User: The target is a bacterial response regulator.

Target sequence: MAEAKPRVLVVDDDPDLLDLVQRSLSAYGFDVQTHTSALGVSNIVRASEPDFVLIDVNFPALKGDKVVGLARQYAPPGTRFILYSASDEAKLRSLAIASGADGYISKSVQGAELAQKLNAMRLKPRPASPNRNPSPVES

Starting minibinder sequence: SPVDRRLGERLLRILERIRNGEPPPSEEEITRIVEDYPREGGSNLSPEQFYSPEILLLVRLIREAIEEYRRRHGQ

Here is the predicted structure of the unmutated complex.
Amino acid sequence: MAEAKPRVLVVDDDPDLLDLVQRSLSAYGFDVQTHTSALGVSNIVRASEPDFVLIDVNFPALKGDKVVGLARQYAPPGTRFILYSASDEAKLRSLAIASGADGYISKSVQGAELAQKLNAMRLKPRPASPNRNPSPVES
Amino acid sequence: SPVDRRLGERLLRILERIRNGEPPPSEEEITRIVEDYPREGGSNLSPEQFYSPEILLLVRLIREAIEEYRRRHGQ
């Protein structure tokens, strides 16, 4: 039997971005679910058990790094949480460390390159301890 | 859920207003807001059983913001 498509939850309050990412990742063989709010992410992650969660940092009031720190506790061990943001790299690294995210990707990365980075991350083992020095996701 | 969304949006607005320097609601008002929603929906569940984890996080962040506000205003 064919293997199931890798599943991605994309969380961002910009519906045009969600539409673009959903279309592009779907074209590269991902099963994509979108969500426009920081609210409810833990319940979605528990119910859908995605392989990846791409989450924007810059939600009003309840920032995405806070949501990652919470939502990880409800995810299966294999779920990778990735901050997906326009913020500069030093800030993204600091937020990833604080939240326990598995990595971060700049929003300038889209299309085939985004798919390549997600696939490369899928092959990496999850650290046994919280990542104290997370890196950008490499292709 | 629709209840979580309505409450979450209300709590987000409260948190933003406190961070913008507006006088916060009391701790008792926050507690009442959280505990009244399950009863309005006909549920006897505790907040931890009824609400998503993000709602509970928002309540904690609001309480922290109230404490910070009070420190700034002579507490």
């Amino acid at each position: 039997m064919a293997e199931a498509k890798p599943r991605v939850l994309v969380v961002d309050d910009d519906p045009d971005l969600l539409d673009l990412v959903q279309r592009s990742l779907s074209a590269y063989g991902f099963d994509v679910q979108t969500h426009t709010s920081a609210l409810g992410v833990s319940n979605i992650v528990r119910a859908s058990e995605p392989d990846f969660v791409l989450i924007d940092v810059n939600f009003p009031a309840l920032k995405g790094d806070k949501v990652v720190g919470l939502a990880r506790q409800y995810a299966p061990p294999g779920t990778r949480f990735i901050l997906y943001s326009a913020s500069d790299e030093a800030k993204l690294r600091s937020l990833a460390i604080a939240s326990g995210a598995d990595g971060y990707i700049s929003k300038s990365v889209q299309g085939a390159e985004l798919a390549q980075k997600l696939n490369a991350m899928r092959l990496k083992p999850r650290p046994a301890s919280p990542n104290r020095n997370p890196s950008p996701v490499e292709s | 859920s629709p209840v979580d969304r309505r409450l979450g949006e209300r709590l987000l607005r409260i948190l933003e207003r406190i961070r913008n320097g507006e006088p916060p609601p009391s701790e008792e008002e926050i507690t009442r807001i959280v505990e009244d929603y399950p009863r309005e929906g006909g549920s006897n569940l505790s907040p931890e059983q009824f609400y998503s984890p993000e709602i509970l996080l928002l309540v904690r962040l609001i309480r922290e913001a109230i404490e910070e506000y009070r420190r700034r205003h002579g507490q």

Expert: Every structure and outcome here is a computed prediction, with no experiment to confirm it.

User: What happens when the binder takes Arg5→Val, Leu15→Trp and Pro53→Ser?

Expert: This mutant is predicted to be harmful, so the starting design remains the baseline. There, the binder's Pro53, in helix 3, rests against the target's Ser42, Leu70 and Tyr74. In helix 1, Leu15 meets target Ala61 and Arg5 grazes target Leu39. The mutant cannot be placed reliably. Serine may lose the fit of the proline ring, or tryptophan may be too bulky, but the three effects cannot be separated.

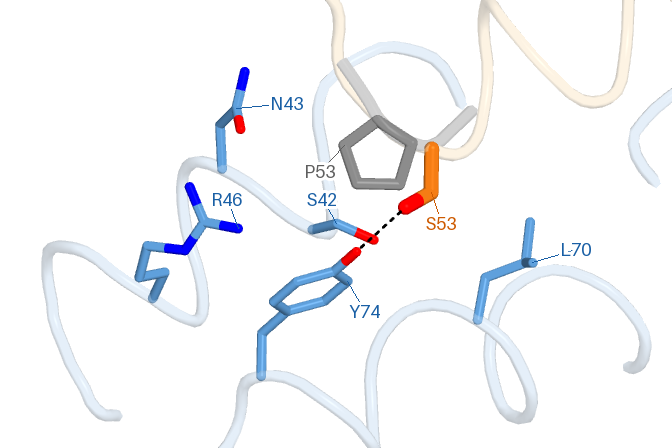
Pro53→Ser is shown with the old side chain gray, the new one orange, and target Ser42, Asn43, Arg46, Leu70 and Tyr74 blue. Only one of the repeated predictions is pictured each time, with dashes for its possible hydrogen bonds; the description keeps to bonds found in a majority of the models.

User: What about Glu9→Met with Pro53→Val?

Expert: The pair is predicted to be very harmful and is dropped. Binder Glu9 only skims target Leu39, whereas Pro53 sits well within the interface, and again no dependable binding arrangement emerges. Both mutants lacking the proline suffer, which suggests that its compact ring suits target Leu70 and Tyr74, although neither changes it alone.

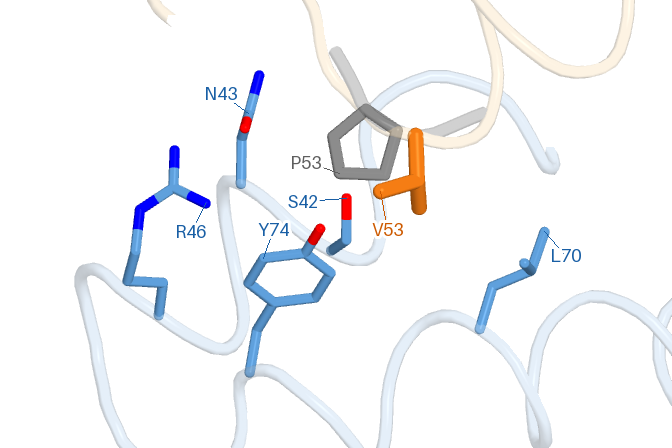
Pro53→Val is shown beside target Ser42, Asn43, Arg46, Leu70 and Tyr74.

User: How does Leu12→Glu fare by itself?

Expert: It is predicted to be helpful and becomes the baseline. Leu12, in binder helix 1, lies against target Leu39. Glutamate keeps that contact and also reaches target Ala61, while binder Glu16, a turn along, now meets target Pro60 and Ala61. Glutamate's methylene groups may supply enough nonpolar surface while its charged tip favors water, letting the helix settle better against these target loops.

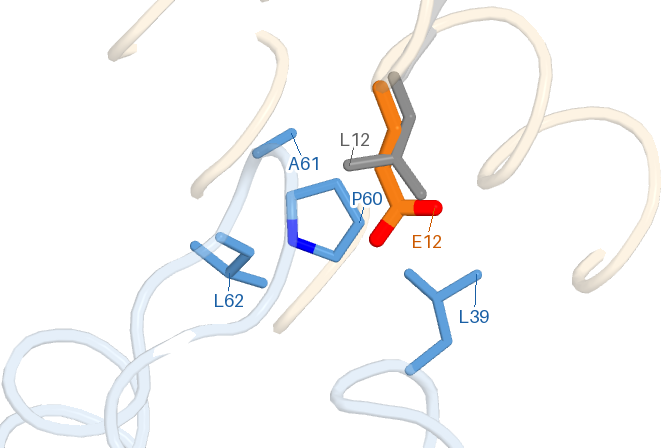
Leu12→Glu is shown with target Leu39, Pro60, Ala61 and Leu62.

User: And Glu54→Leu?

Expert: That is predicted to be severely harmful, so the baseline stands. Glu54, in binder helix 3, nestles among target Leu39, Gly40, Ser42, Leu62 and Leu70. It hydrogen-bonds to Ser42 and to the backbone where a target helix begins, a place where free amide groups typically welcome a carboxylate. Leucine cannot make those bonds, which probably explains why the mutant finds no clear position on the target.

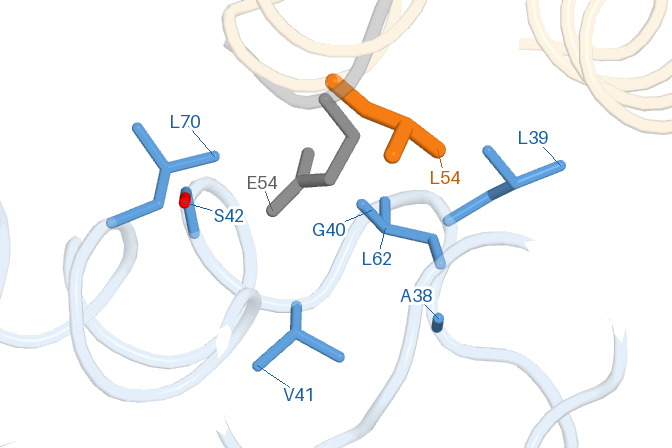
Glu54→Leu is laid onto the earlier design's pose, among target Ala38, Leu39, Gly40, Val41, Ser42, Leu62 and Leu70.

User: What do Glu16→Val and Tyr37→Ala do together?

Expert: They are predicted to be helpful, and both carry forward. Val16, in binder helix 1, touches target Pro60 and Ala61 just as glutamate does, and a small hydrophobic side chain plausibly suits that nonpolar pair better. Binder position 37, in helix 2, has no lasting target contact as either residue. An indirect effect from it remains possible, so the gain belongs to the pair.

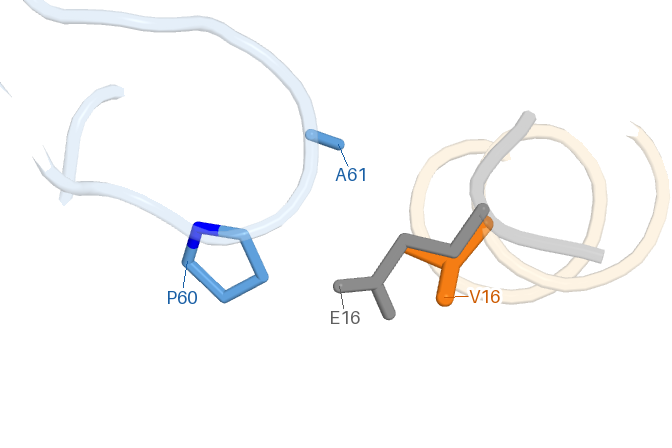
Glu16→Val is shown next to target Pro60 and Ala61.

User: Suppose the binder takes Glu9→Lys and Leu58→Thr.

Expert: The result is predicted to be very harmful, and neither change is kept. Leu58, in binder helix 3, presses against target Leu62, while threonine only brushes that residue and target Leu39. Binder position 9 stays at the fringe of Leu39, and Glu54 gains a contact with target Val41. Lost hydrophobic packing from the shorter, more polar threonine is a likely cause, though the charge reversal may contribute.

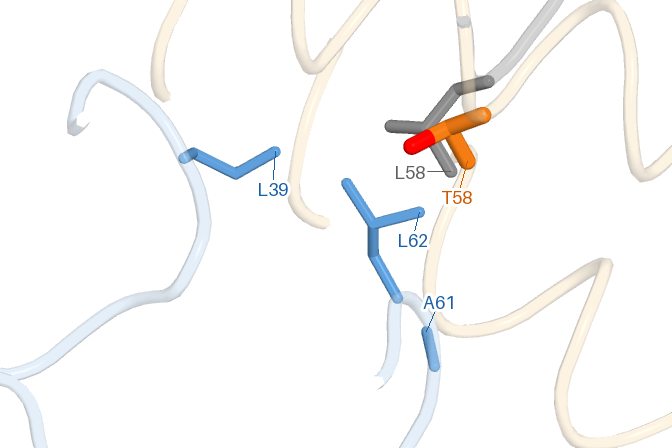
Leu58→Thr is shown with target Leu39, Ala61 and Leu62.

User: What about Arg5→Gln and Glu67→Asp?

Expert: These are predicted to be harmless but bring no gain, leaving the baseline as it is. Binder Arg5 lightly touches target Thr36 and Leu39, and glutamine makes similarly faint contact with target Ser37 and Leu39. Binder position 67, in helix 3, stays out of the interface.

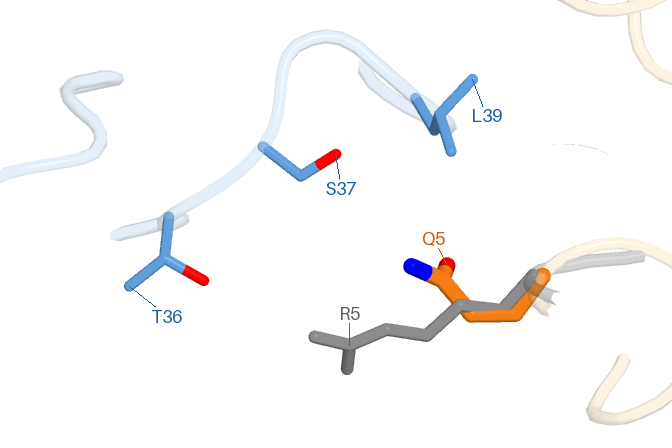
Arg5→Gln is shown near target Thr36, Ser37 and Leu39.

User: How does Glu54→Phe come out?

Expert: It is predicted to be strongly harmful, so glutamate stays. In the baseline, binder Glu54 hydrogen-bonds to the backbone of target Gly40 and Ser42 and to the Ser42 side chain. With phenylalanine, the binder's placement becomes uncertain. Despite the target leucines nearby, a large nonpolar ring seems no substitute for a hydrogen-bond acceptor.

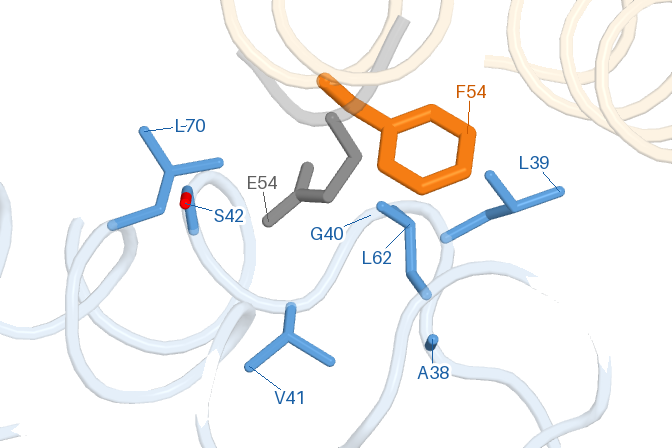
Glu54→Phe is laid onto the earlier design's pose, with target Ala38 through Ser42, Leu62 and Leu70.

User: What of Glu12→Leu, Leu45→Glu and Leu57→Glu?

Expert: This combination is predicted to be very harmful and is discarded. In the baseline, Leu57 of binder helix 3 lies against target Leu62 and Leu70, Glu12 meets target Leu39 and Ala61, and the loop residue Leu45 has no stable target contact. The mutant yields no trustworthy complex. A charge between two leucines is probably costly, but this mutant also undoes the helpful change at position 12.

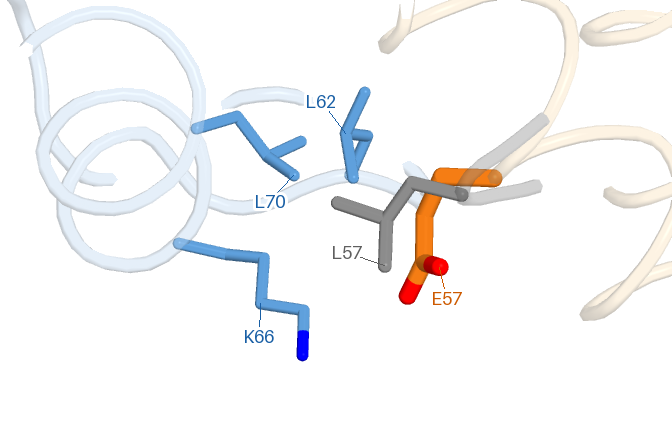
Leu57→Glu is shown with target Leu62, Lys66 and Leu70.

User: And Glu27→His?

Expert: The change is predicted to be neutral and is not adopted. Position 27 lies in binder helix 2, where neither side chain engages the target consistently.

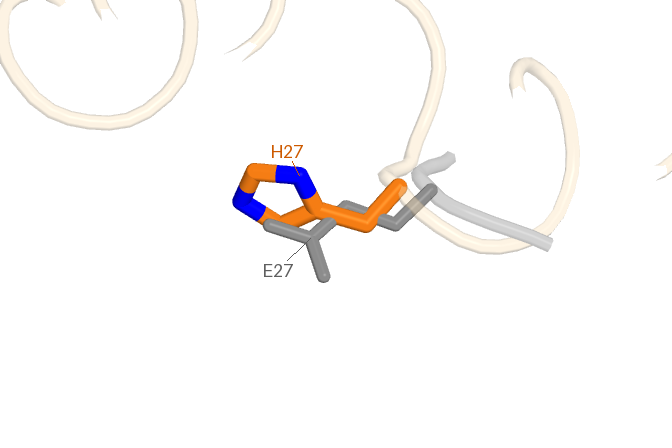
Glu27→His is shown with no target residue close enough to draw.

User: What does Glu29→Thr do?

Expert: It too is predicted to be harmless, with no benefit, so the baseline holds. This is another site in binder helix 2 without persistent target contact before or after the change.

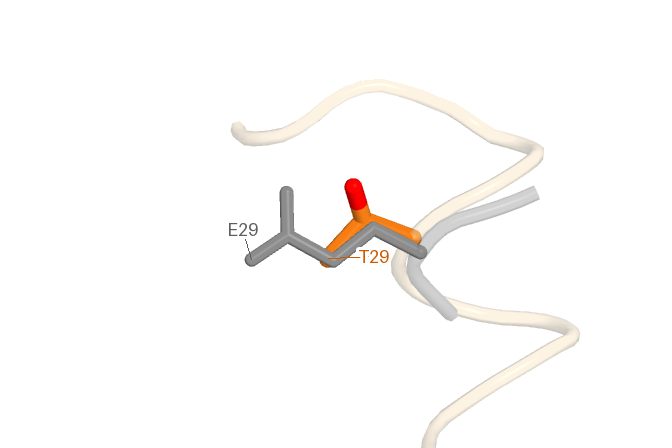
Glu29→Thr is shown without any target residue in drawing range.

User: How about Asp4→Ser, Arg5→Gln and Ser52→Ile?

Expert: Together they are predicted to be helpful, and all three join the baseline. Ser52, in the binder loop just before helix 3, only grazes target Asn43, whereas isoleucine settles against target Leu39. In binder helix 1, position 4 remains out of contact, and position 5 goes from skimming target Thr36 and Leu39 to skimming Leu39 alone. The new hydrophobic contact is the most visible explanation, but no mutant isolates it.

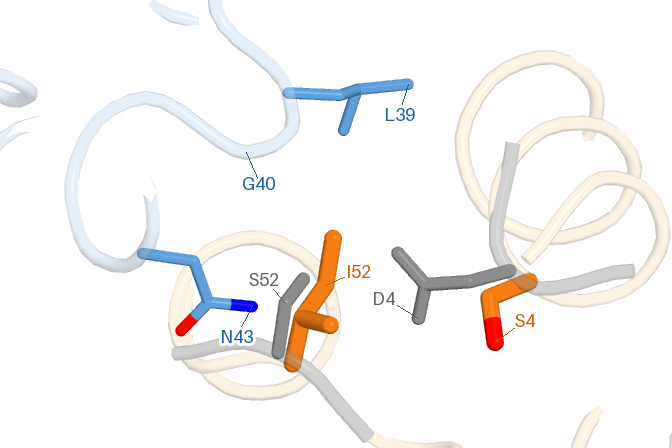
Ser52→Ile and Asp4→Ser are shown with target Leu39, Gly40 and Asn43.

User: What follows from Ile52→Val with Leu58→Ile?

Expert: The mutant is predicted to be harmful and is set aside. Valine at binder position 52 gives up the packing against target Leu39, leaving only light contact with target Gly40 and Asn43. Binder Ile58 still meets target Leu62, as leucine does. Valine may simply be too short, though the altered branching at position 58 could also matter.

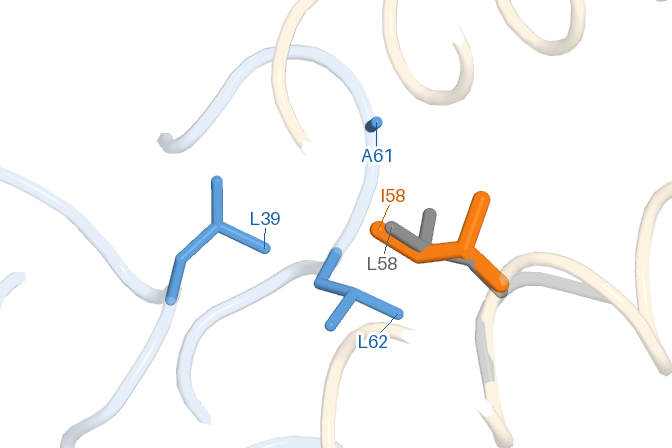
Leu58→Ile is shown beside target Leu39, Ala61 and Leu62.

User: What does Glu54→Leu do on the current baseline?

Expert: Once more it is predicted to be severely harmful, and Glu54 is retained. Here the glutamate bonds to the backbone of target Gly40, Val41 and Ser42, plus the Ser42 side chain. Leucine again leaves the binder without a well-defined position. The gains elsewhere apparently cannot make up for this polar anchor.

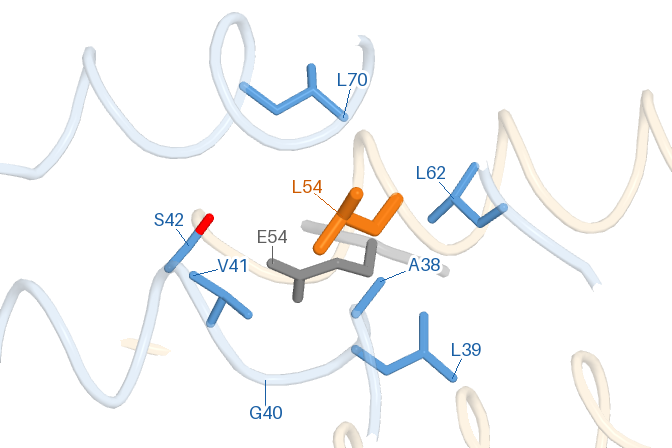
Glu54→Leu is shown among target Ala38 through Ser42, Leu62 and Leu70.

User: And Gly8→Ser, Ser43→Ala and Leu57→Ile?

Expert: That set is predicted to be very harmful, so none is kept. In the baseline, Gly8 of binder helix 1 brushes target Leu39, the loop residue Ser43 has no regular target contact, and Leu57 fits against target Leu62 and Leu70. The mutant has no reliable placement to inspect. Isoleucine branches closer to the backbone and may fit those leucines poorly, or the added side chain at position 8 may crowd Leu39.

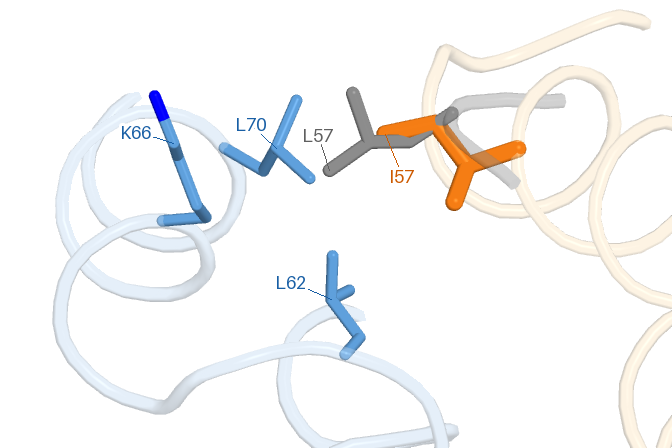
Leu57→Ile is shown near target Leu62, Lys66 and Leu70.

User: What happens with Glu12→Leu, Glu54→His and Leu58→Ile?

Expert: They are predicted to be strongly harmful, and the baseline is unchanged. They replace the binder side chains that meet target Leu39 and Ala61, bond to Gly40 through Ser42, and cover Leu62, and the modelled complex becomes uncertain. Leu12 and Ile58 each appear in earlier designs with a defined interface, so suspicion falls mainly on histidine, a poor mimic of a carboxylate.

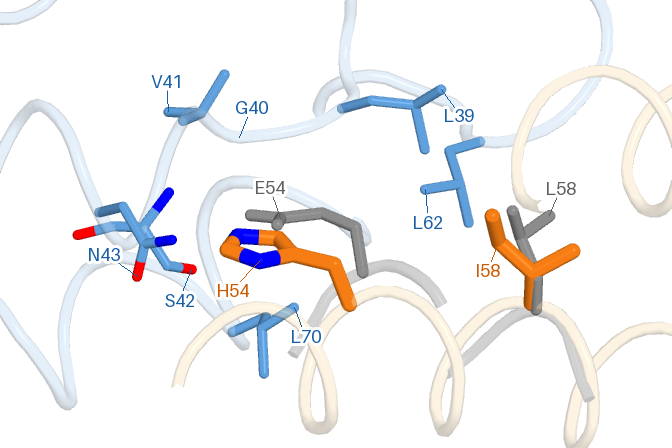
Glu54→His and Leu58→Ile are laid onto the earlier design's pose, with target Leu39 through Asn43, Leu62 and Leu70.

User: How do Glu9→Asp, Glu12→Met and Leu15→Lys fare?

Expert: This mutant is predicted to be very harmful and goes no further. In binder helix 1, Asp9 still grazes target Leu39, and Met12 keeps the contacts with target Leu39 and Ala61. Lys15 touches Ala61 as leucine does and adds a hydrogen bond to its backbone, but binder Arg19 loses its own bond to that backbone. Lysine may displace the arginine while bringing charge to a nonpolar spot, though the other changes may share the blame.

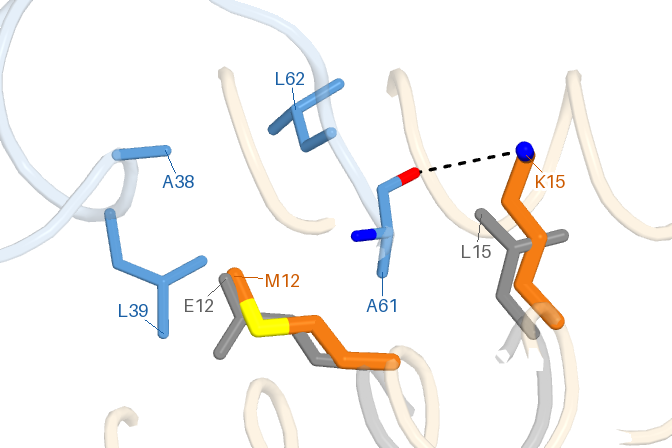
Glu12→Met and Leu15→Lys are shown with target Ala38, Leu39, Ala61 and Leu62.

User: What about Val59→Ile?

Expert: It is predicted to be harmless, doing about as well as the baseline, which keeps valine. Although position 59 follows Leu58 in binder helix 3, neighbors in a helix point in different directions, and neither side chain here holds a target contact.

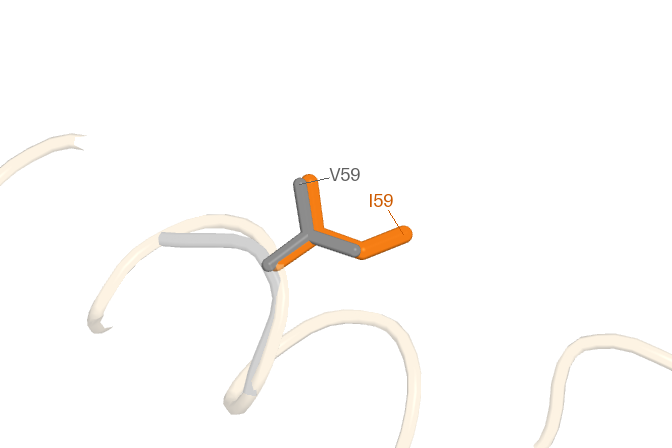
Val59→Ile is shown with no target residue near enough to include.

User: And Glu12→Met, Ile52→Tyr and Leu61→Val?

Expert: The three are predicted to be very harmful together and are not retained. Binder Met12 preserves the contacts with target Leu39 and Ala61, Tyr52 keeps target Leu39 and adds Gly40, and position 61 in binder helix 3 still just skims target Leu62. Elsewhere, binder Leu57 gains target Lys66 while Val16 loses target Pro60. These modest shifts do not explain so large a decline.

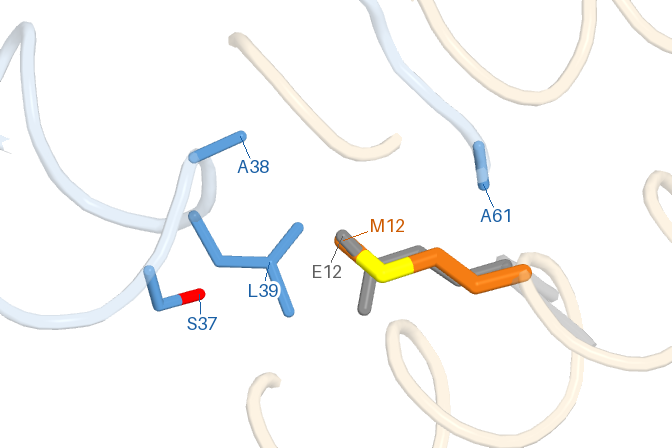
Glu12→Met is shown beside target Ser37, Ala38, Leu39 and Ala61.

User: Which design comes out best overall?

Expert: It is the baseline carrying Asp4→Ser, Arg5→Gln, Leu12→Glu, Glu16→Val, Tyr37→Ala and Ser52→Ile. It is predicted to be far better than the start, and its interface is modelled with confidence.

Final sequence: SPVSQRLGERLERILVRIRNGEPPPSEEEITRIVEDAPREGGSNLSPEQFYIPEILLLVRLIREAIEEYRRRHGQ

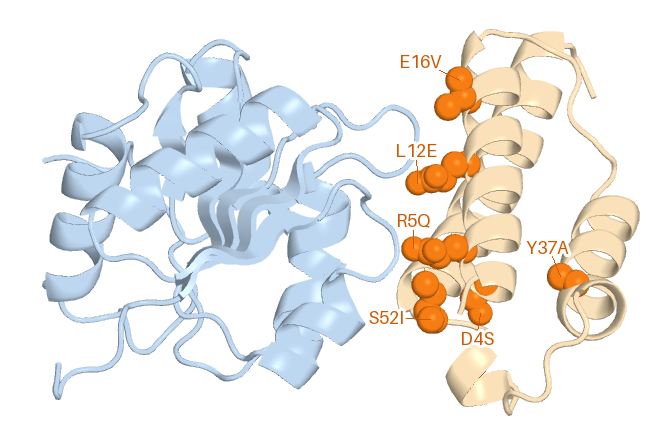
The whole final complex is shown with the target pale blue, the binder pale orange, and side chains that differ from the start as orange spheres.

User: What does this target want from a binder?

Expert: The predictions favor a polar anchor surrounded by closely fitted hydrophobic contacts. The clearest preference is glutamate at binder position 54, hydrogen-bonding to target Gly40, Val41 and Ser42. Around it, they favor Pro53 against target Ser42, Leu70 and Tyr74, Leu57 against target Leu62 and Leu70, Leu58 against target Leu62, and Ile52 against target Leu39.

Along binder helix 1, they favor Glu12 over leucine beside target Leu39 and Ala61. The best design also has nonpolar Leu15 and Val16 at the target's Pro60 and Ala61 loop, with Arg19 bonding to the Ala61 backbone. Only the preferences at positions 12 and 54 rest on single changes, so the others are less certain.

Above all, the predictions argue against a hydrophobic replacement for binder Glu54. More tentatively, they discourage replacing Pro53, shortening Ile52, putting methionine at position 12, bulk or charge at 15, and polar or differently branched side chains at 57 and 58. The changes at binder positions 27, 29, 59 and 67, outside the interface, appear tolerated but offer no predicted gain.